# Designing a nanobody against a peptidoglycan-binding lysin domain protein

A lone tryptophan, flanked on its strand by a tyrosine and a glutamate, marks the site explored here. The target was a peptidoglycan-binding lysin domain protein from Bacillota, possibly just one domain of it, and the binder was a nanobody.

Target sequence: MSMLSFRKFPFKHSVPCPSGIYWEVSPGDTLYLIAKKLNIPLKKLLAANPDVDPRNLQIGSKICIPKVD

Starting nanobody: QVQLVESGGGSVQAGGSLRLSCAASGKTDNIDDMGWFRQAPGKEREGVAALDFSGDSPYYADSVKGRFTVSLDNAKNTVYLQMNSLKPEDTALYYCAAEVILRLPGGHNLYIVYWGQGTQVTVSA

Folding the sequences together gives this model.
């Protein structure tokens, strides 16, 4: 039983994610581990998600993935 | 990849109706969902209505249930929002969005969301 992101209306950002790409939080995820898996600097991941509390990630929530260059 | 073009916005008096349209073009084969969001001045963008391409149950925000209807044209890749019994609090910039879900090894999902530029709806008292 999964919920589509439109059905949950999960985006609380006042500005859309610039890349348009989101990672759905799974059990055991941390922003550190997500950044490591995607080979992006943690500092950039945090900056792209200013309203996310890194100590309280909600399973099923969406994390904006920044453009990396 | 995917371009979205909204139309149908305008000004009406309270109690009136409007119908918004959103046409998707480009690499549309992989679109999983389409829907409508809105943003009023000074407020966060909020979801209004959504429909997955399997055509099952549409989803509505509580504030619009019974007044708004989302639908998909059988020509595909065009979604509509029929807005009836409009209220001044429905005044907002309405955005069409399309979502592609990429299922990765290891059970993780990535979501790609495409946005239109929005169409203004203004409801006068």

All structures and effects on binding were computed, not measured, and may be mistaken. Numbering runs sequentially along each chain rather than by an antibody scheme. Each variant was made from, and compared with, the best design so far, called the incumbent. Changes always refer to the binder.

## 1. Leu110Pro

Leu110Pro, in CDR3, was expected to hurt. Neither the start nor this variant could be placed reliably on the target, so contacts offered no explanation.

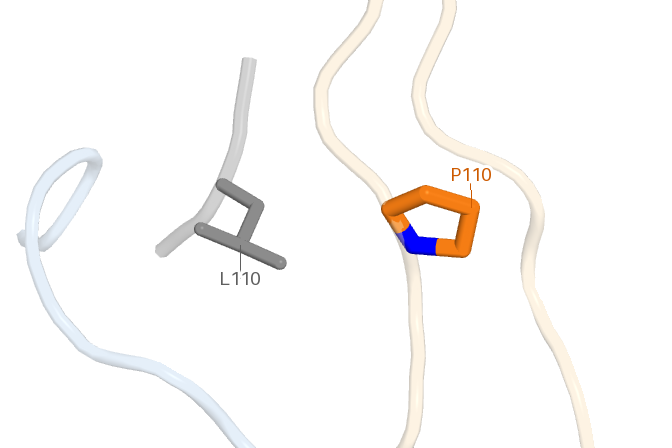
Leu110Pro, with the old binder overlaid on the new pose, old side chain gray and new orange; target residues, blue elsewhere, are too distant to draw. These views use one predicted model apiece and draw its polar contacts as dashes; the text goes by what most predictions agree on, which may be fewer bonds.

## 2. Gly35Ala, Asp52Glu and Ile101Glu

Combining Gly35Ala (CDR1), Asp52Glu (CDR2) and Ile101Glu (CDR3) was expected to make little difference. Ala35 rested against target Phe9, Glu52 grazed target Ser5, and Glu101 found no lasting partner. The start remained the incumbent.

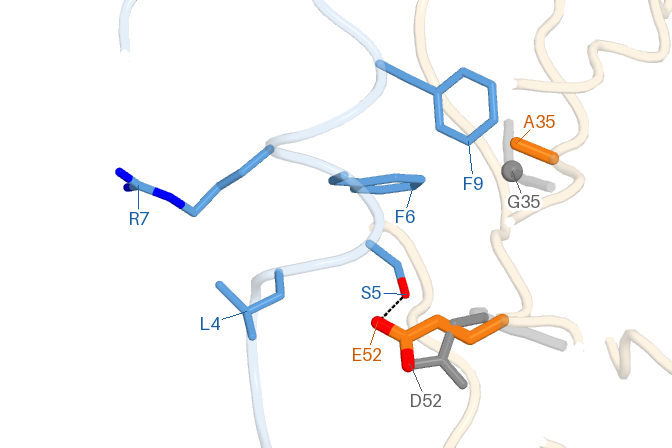
Asp52Glu and Gly35Ala with target Leu4, Ser5, Phe6, Arg7 and Phe9.

## 3. Leu104Ala

Trimming CDR3 with Leu104Ala was expected to hurt. It removed hydrophobic surface, but the pose was too uncertain before and after to tell whether that was the cause.

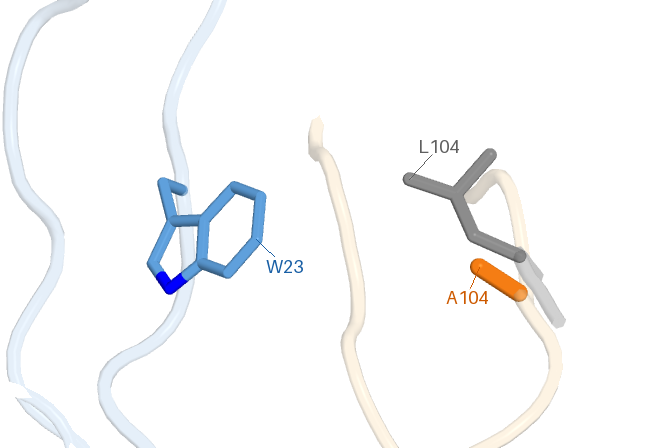
Leu104Ala with target Trp23.

## 4. Asn109Arg

Asn109Arg, also in CDR3, was expected to help, and it became the incumbent. Where the pose had been uncertain, Arg109 now lay against target Glu24, forming a backbone hydrogen bond and a salt bridge. A long, positive side chain plausibly suited this acidic spot on the strand.

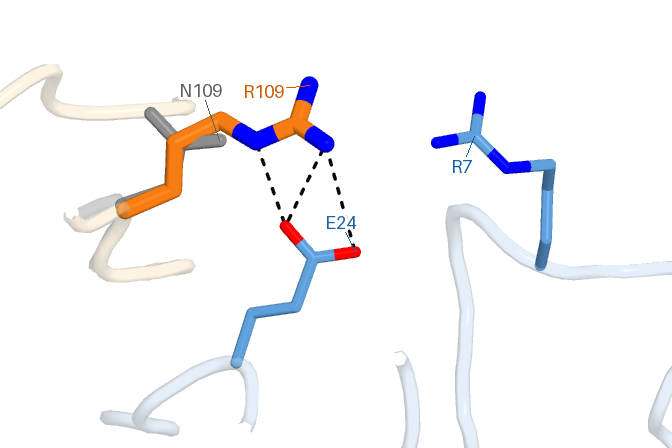
Asn109Arg with target Arg7 and Glu24.

## 5. Tyr59Phe

No real change was expected from Tyr59Phe in CDR2. The tyrosine had only brushed target Met1, while phenylalanine, lacking the hydroxyl, leaned on target Arg7. The exchange was not kept.

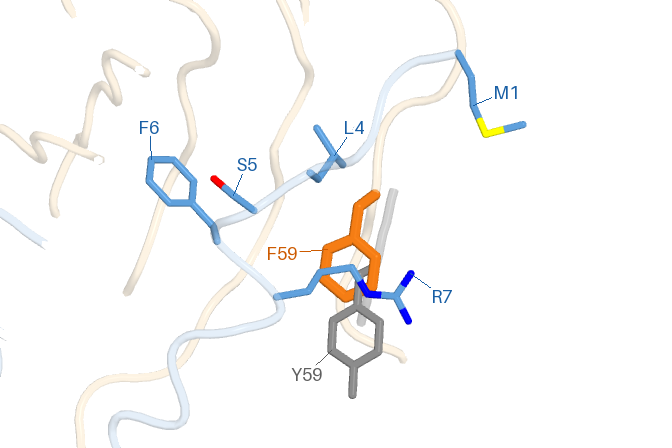
Tyr59Phe with target Met1, Phe6 and Arg7.

## 6. Val113Ile

Val113Ile, in CDR3, was expected neither to help nor to hurt. Both branched side chains lay against target Tyr22, and the backbone bond to target Gly20 persisted. The pose moved and binder Leu104 reached target Trp23, but the incumbent stood.

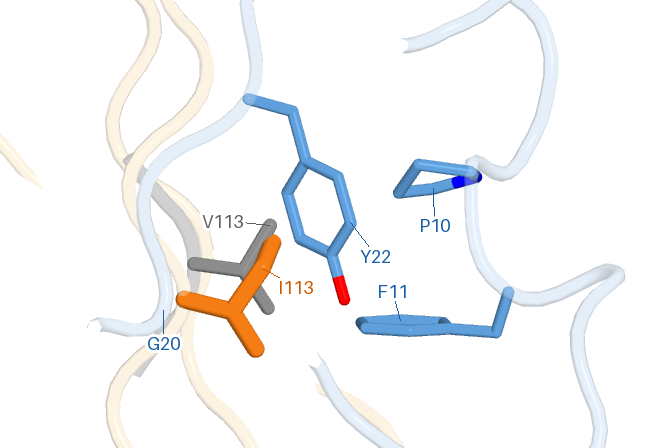
Val113Ile with target Phe11, Gly20 and Tyr22.

## 7. Tyr59His

Tyr59His was expected to leave binding much as it was. The smaller CDR2 ring traded a faint contact with target Met1 for packing against target Phe6, and binder Ala50 met target Leu4. These contacts brought no clear benefit, and Tyr59 stayed.

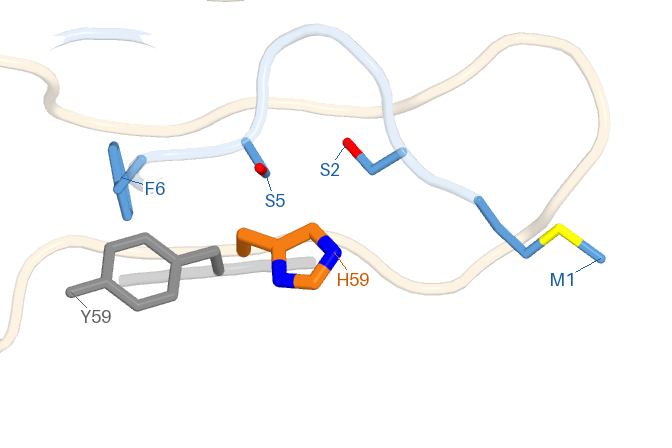
Tyr59His with target Met1, Ser5 and Phe6.

## 8. Ala50Leu, Arg109Lys and Leu110Gln

Together, Ala50Leu in CDR2 and Arg109Lys and Leu110Gln in CDR3 were expected to hurt. In a shifted pose, Leu50 lost alanine's contact with target Phe6. Lys109 still met target Glu24 but without the salt bridge, and Gln110 put a polar group against target Trp23, where leucine had been. No single change could be blamed.

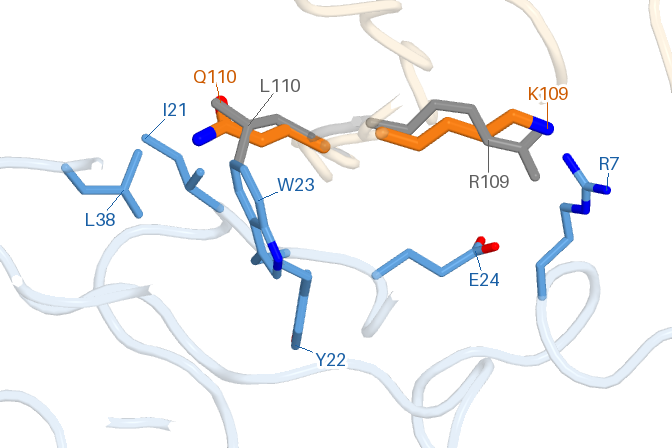
Arg109Lys and Leu110Gln with target Ile21, Trp23 and Glu24.

## 9. Asp52Pro

The CDR2 change Asp52Pro was expected to have little effect. Neither residue held a stable contact with the target, which may explain the tolerance, although the pose moved and binder Ala50 left target Phe6. Asp52 was retained.

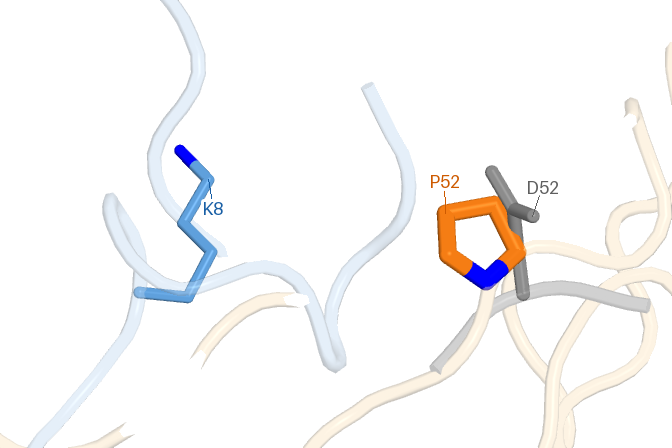
Asp52Pro with target Lys8.

## 10. Tyr111His

Tyr111His, in CDR3, was expected to help and was carried forward. Histidine kept tyrosine's backbone bond to target Tyr22, its hydrogen bond to target Glu24, and its packing against target Glu24 and Lys62, but no longer packed against Tyr22. Elsewhere, binder Glu44 met target Lys12 and binder Ala97 met target Phe6. A compact polar ring may have fitted better between the two opposite charges.

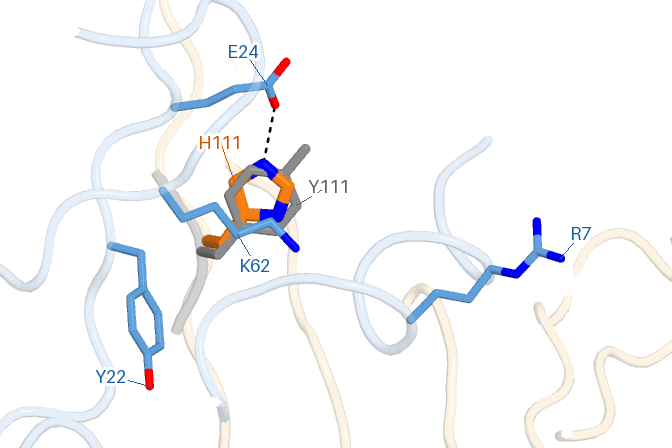
Tyr111His with target Tyr22, Glu24 and Lys62.

## 11. Asp33Asn, Tyr59Arg and Val113Ile

The combination of Asp33Asn (CDR1), Tyr59Arg (CDR2) and Val113Ile (CDR3) was expected to help, and all three entered the incumbent. The pose shifted along the target's N-terminal loop. Position 33 left target Phe6 to hydrogen-bond with Ser2 and touch Leu4, while position 59 moved from target Leu4 and Arg7 onto Phe6. Ile113 added target Met3 to its existing partners.

Binder Phe37 also gained target Leu4, and binder Glu99 bonded to target Ser2. Binder Ala97 and Glu99 lost target Phe6, and binder Trp115 lost target Pro16. Val113Ile alone had been neutral in an earlier design, so the credit belonged to the set.

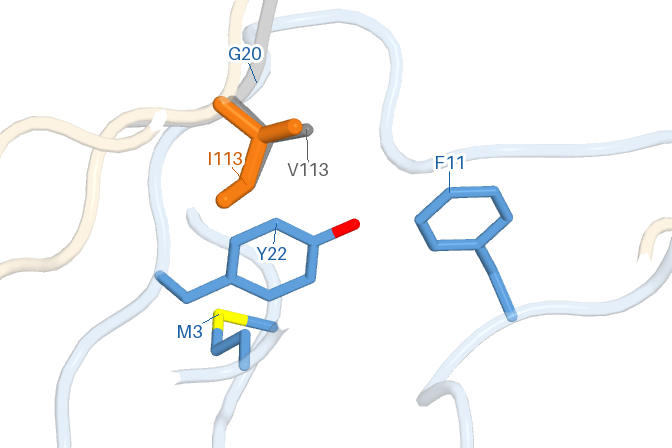
Val113Ile with target Met3, Phe11, Gly20 and Tyr22.

## 12. Asn33Trp

Enlarging CDR1 with Asn33Trp was expected to hurt. Tryptophan lay against target Pro10, giving up asparagine's hold on target Ser2 and Leu4. As the pose moved, binder Phe37, Arg59 and Glu99 lost contacts with that same loop, and a new salt bridge from Glu99 to target Lys62 did not compensate. The large ring probably disrupted the loop's fit.

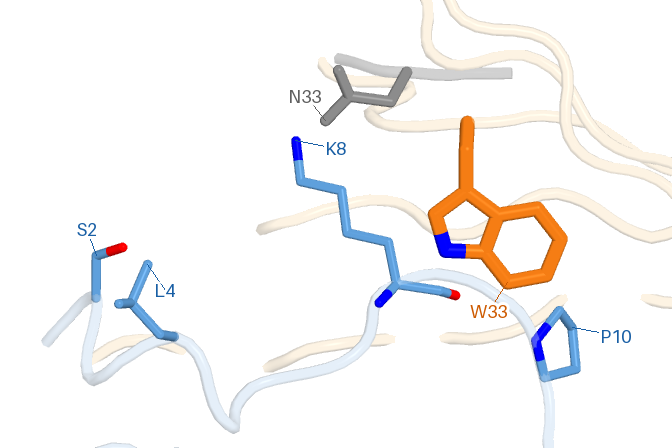
Asn33Trp with target Ser2, Leu4 and Pro10.

## 13. His111Lys

His111Lys was expected to hurt badly. Lysine kept the backbone bond to target Tyr22 and formed a salt bridge with target Glu24, but it lost target Met3, and the pose shifted. Its positive charge also sat close to target Lys62, and that repulsion may have outweighed the new attraction.

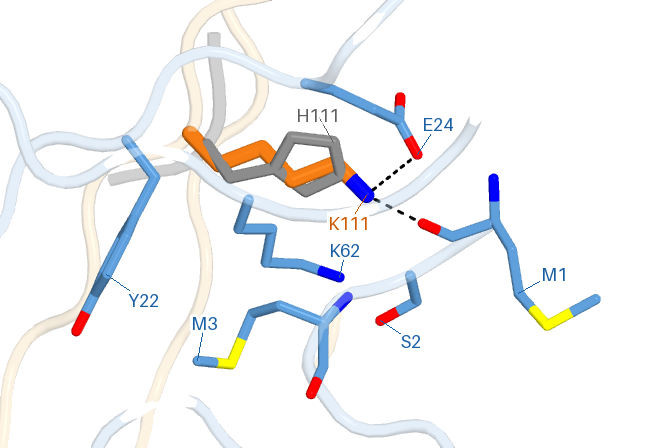
His111Lys with target Met3, Tyr22, Glu24 and Lys62.

## 14. His111Tyr

The reversal His111Tyr was expected to hurt. Tyrosine preserved histidine's contacts and added target Met1, Glu24 packing and a hydrogen bond to the Met1 backbone, while binder Arg59 lost target Phe6. The local contacts did not explain the decline, but histidine had now been preferred in two backgrounds.

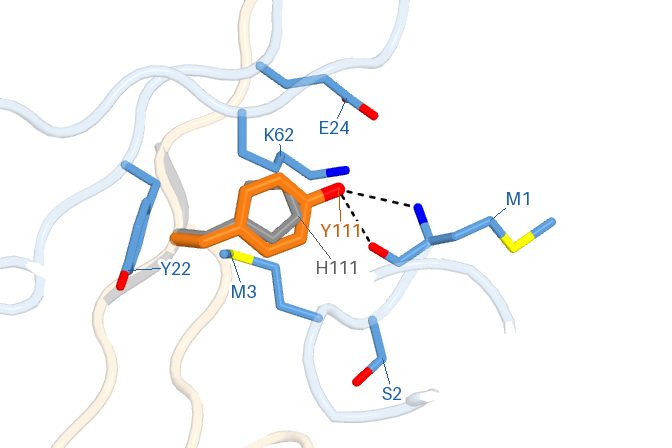
His111Tyr with target Met1, Met3, Glu24 and Lys62.

## 15. His108Val

Little change was expected from His108Val in CDR3. Valine still lay against target Trp23 but could not make histidine's hydrogen bonds to target Ser26 and Lys37, and binder Ile112 lost target Ile21. Those bonds apparently added little overall, though His108 stayed.

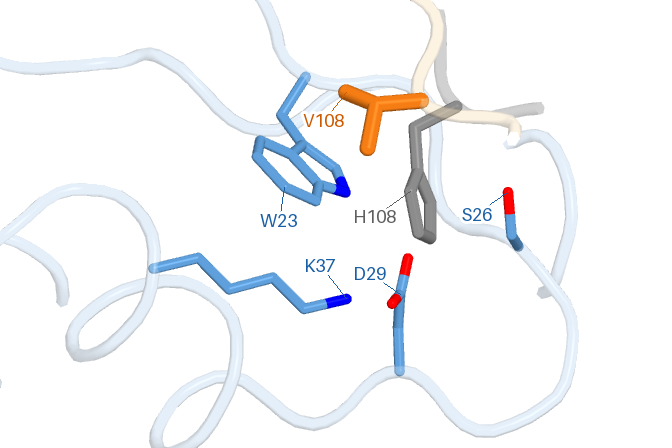
His108Val with target Trp23, Ser26 and Lys37.

## 16. Ile112Thr

Ile112Thr, in CDR3, was expected to hurt. Isoleucine had nestled against target Ile21, whereas the shorter, more polar threonine only skimmed target Gly20 and Ile21. Binder Trp115 regained target Pro16, but the weakened hydrophobic contact probably mattered more.

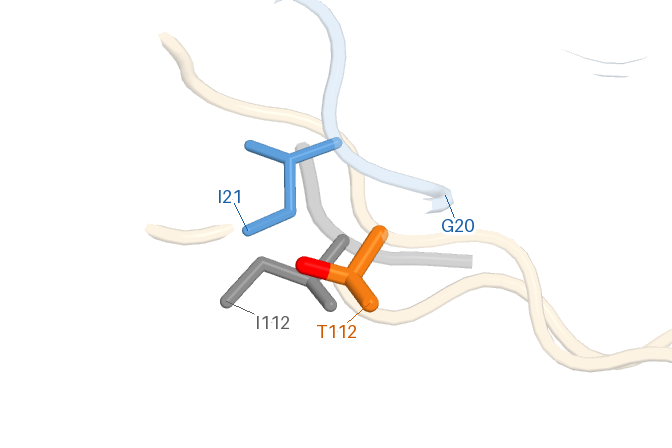
Ile112Thr with target Gly20 and Ile21.

## 17. Arg109Lys

On its own, Arg109Lys was expected to make no appreciable difference, and arginine was retained. Lysine kept the backbone bond and packing with target Glu24 but not the salt bridge, which therefore seemed dispensable. This also suggested that variant 8 had suffered from its other changes, though the background differed.

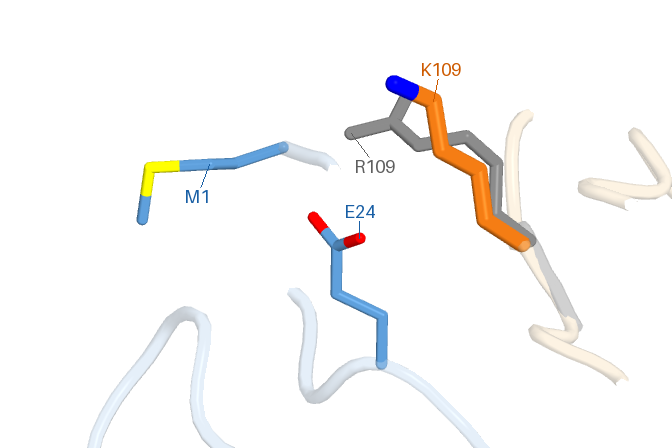
Arg109Lys with target Met1 and Glu24.

## 18. Ala50Gln

Ala50Gln, in CDR2, was expected to hurt. Glutamine still touched target Phe6, as alanine had, but binder Asn33 lost target Leu4. A longer, polar side chain may have crowded this hydrophobic stretch of the loop.

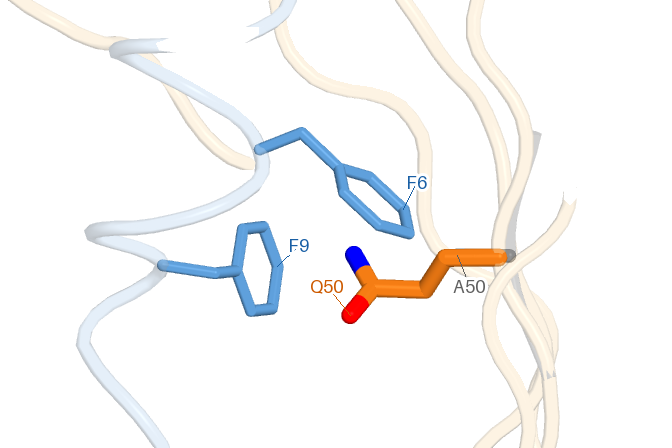
Ala50Gln with target Phe6 and Phe9, the old binder overlaid on the new pose.

## 19. Gly35Asn, Arg109Tyr and Leu110Ala

Gly35Asn in CDR1, with Arg109Tyr and Leu110Ala in CDR3, was expected to hurt severely. Position 35 went from grazing target Leu4 to lying against target Pro10. Tyr109 kept the backbone bond and packing with target Glu24 but had no charge to offer. Leucine had covered target Ile21 and Trp23, whereas Ala110 scarcely reached Tyr22 and Trp23. The pose shifted, pulling binder Phe37 off target Leu4, and binder Ala50 and Arg59 off target Phe6. The separate effects could not be untangled.

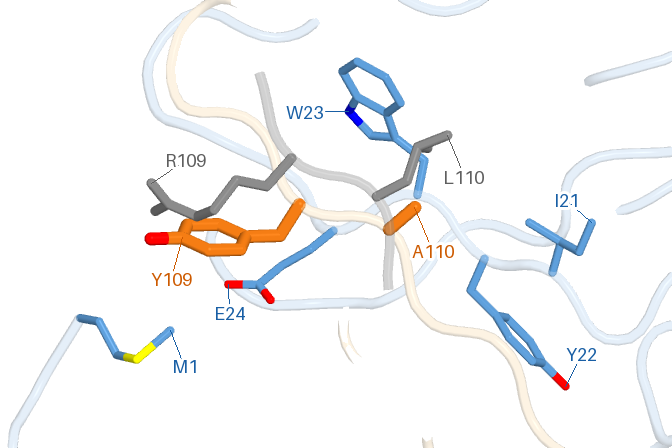
Arg109Tyr and Leu110Ala with target Ile21, Tyr22, Trp23 and Glu24.

## The best design

Variant 11 was the best overall, carrying Asp33Asn, Tyr59Arg, Asn109Arg, Tyr111His and Val113Ile. It was predicted to bind far better than the start, with moderate confidence in the modelled interface.

Final nanobody: QVQLVESGGGSVQAGGSLRLSCAASGKTDNIDNMGWFRQAPGKEREGVAALDFSGDSPRYADSVKGRFTVSLDNAKNTVYLQMNSLKPEDTALYYCAAEVILRLPGGHRLHIIYWGQGTQVTVSA

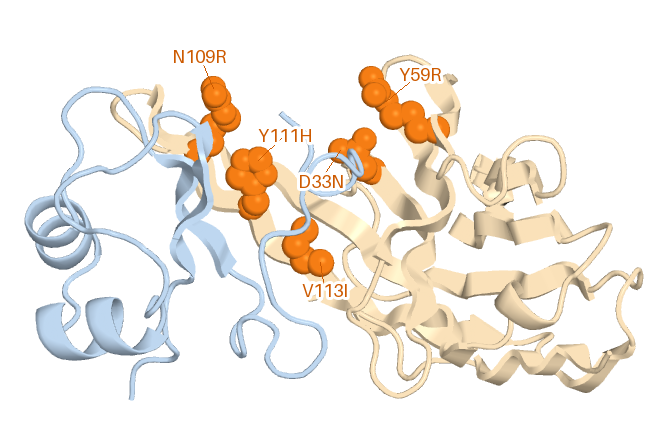
The final complex, with the target pale blue, the binder pale orange and side chains differing from the start as orange spheres.

## What this target wants from a binder

The predictions favored a CDR3 running alongside target Gly20 to Glu24, held by backbone hydrogen bonds from binder positions 109, 111 and 113. Position 109 did best with a long, positive side chain beside target Glu24, either arginine or lysine. At 111, between target Glu24 and Lys62, histidine beat tyrosine, and lysine was strongly disfavored.

Hydrophobic side chains suited the rest of the strand: binder Leu104 and Leu110 against target Trp23, Leu110 and Ile112 against target Ile21, and valine or isoleucine at 113 against target Tyr22. Every variant that replaced residue 104, 110 or 112 fared worse, though some carried other changes or lacked a reliable pose. Position 108 accepted histidine or valine.

The target's N-terminal loop supplied the other contact surface. Binder Asn33 and Glu99 hydrogen-bonded to target Ser2, Ala50 and Arg59 met target Phe6, and framework Phe37 and Trp115 covered target Leu4, Phe9 and Phe11 between them. Positions 52 and 59 tolerated the substitutions tried. The predictions favored keeping position 33 modest and polar and position 50 small, while avoiding bulk against this loop, positive charge beside target Lys62, and smaller or more polar residues against target Ile21.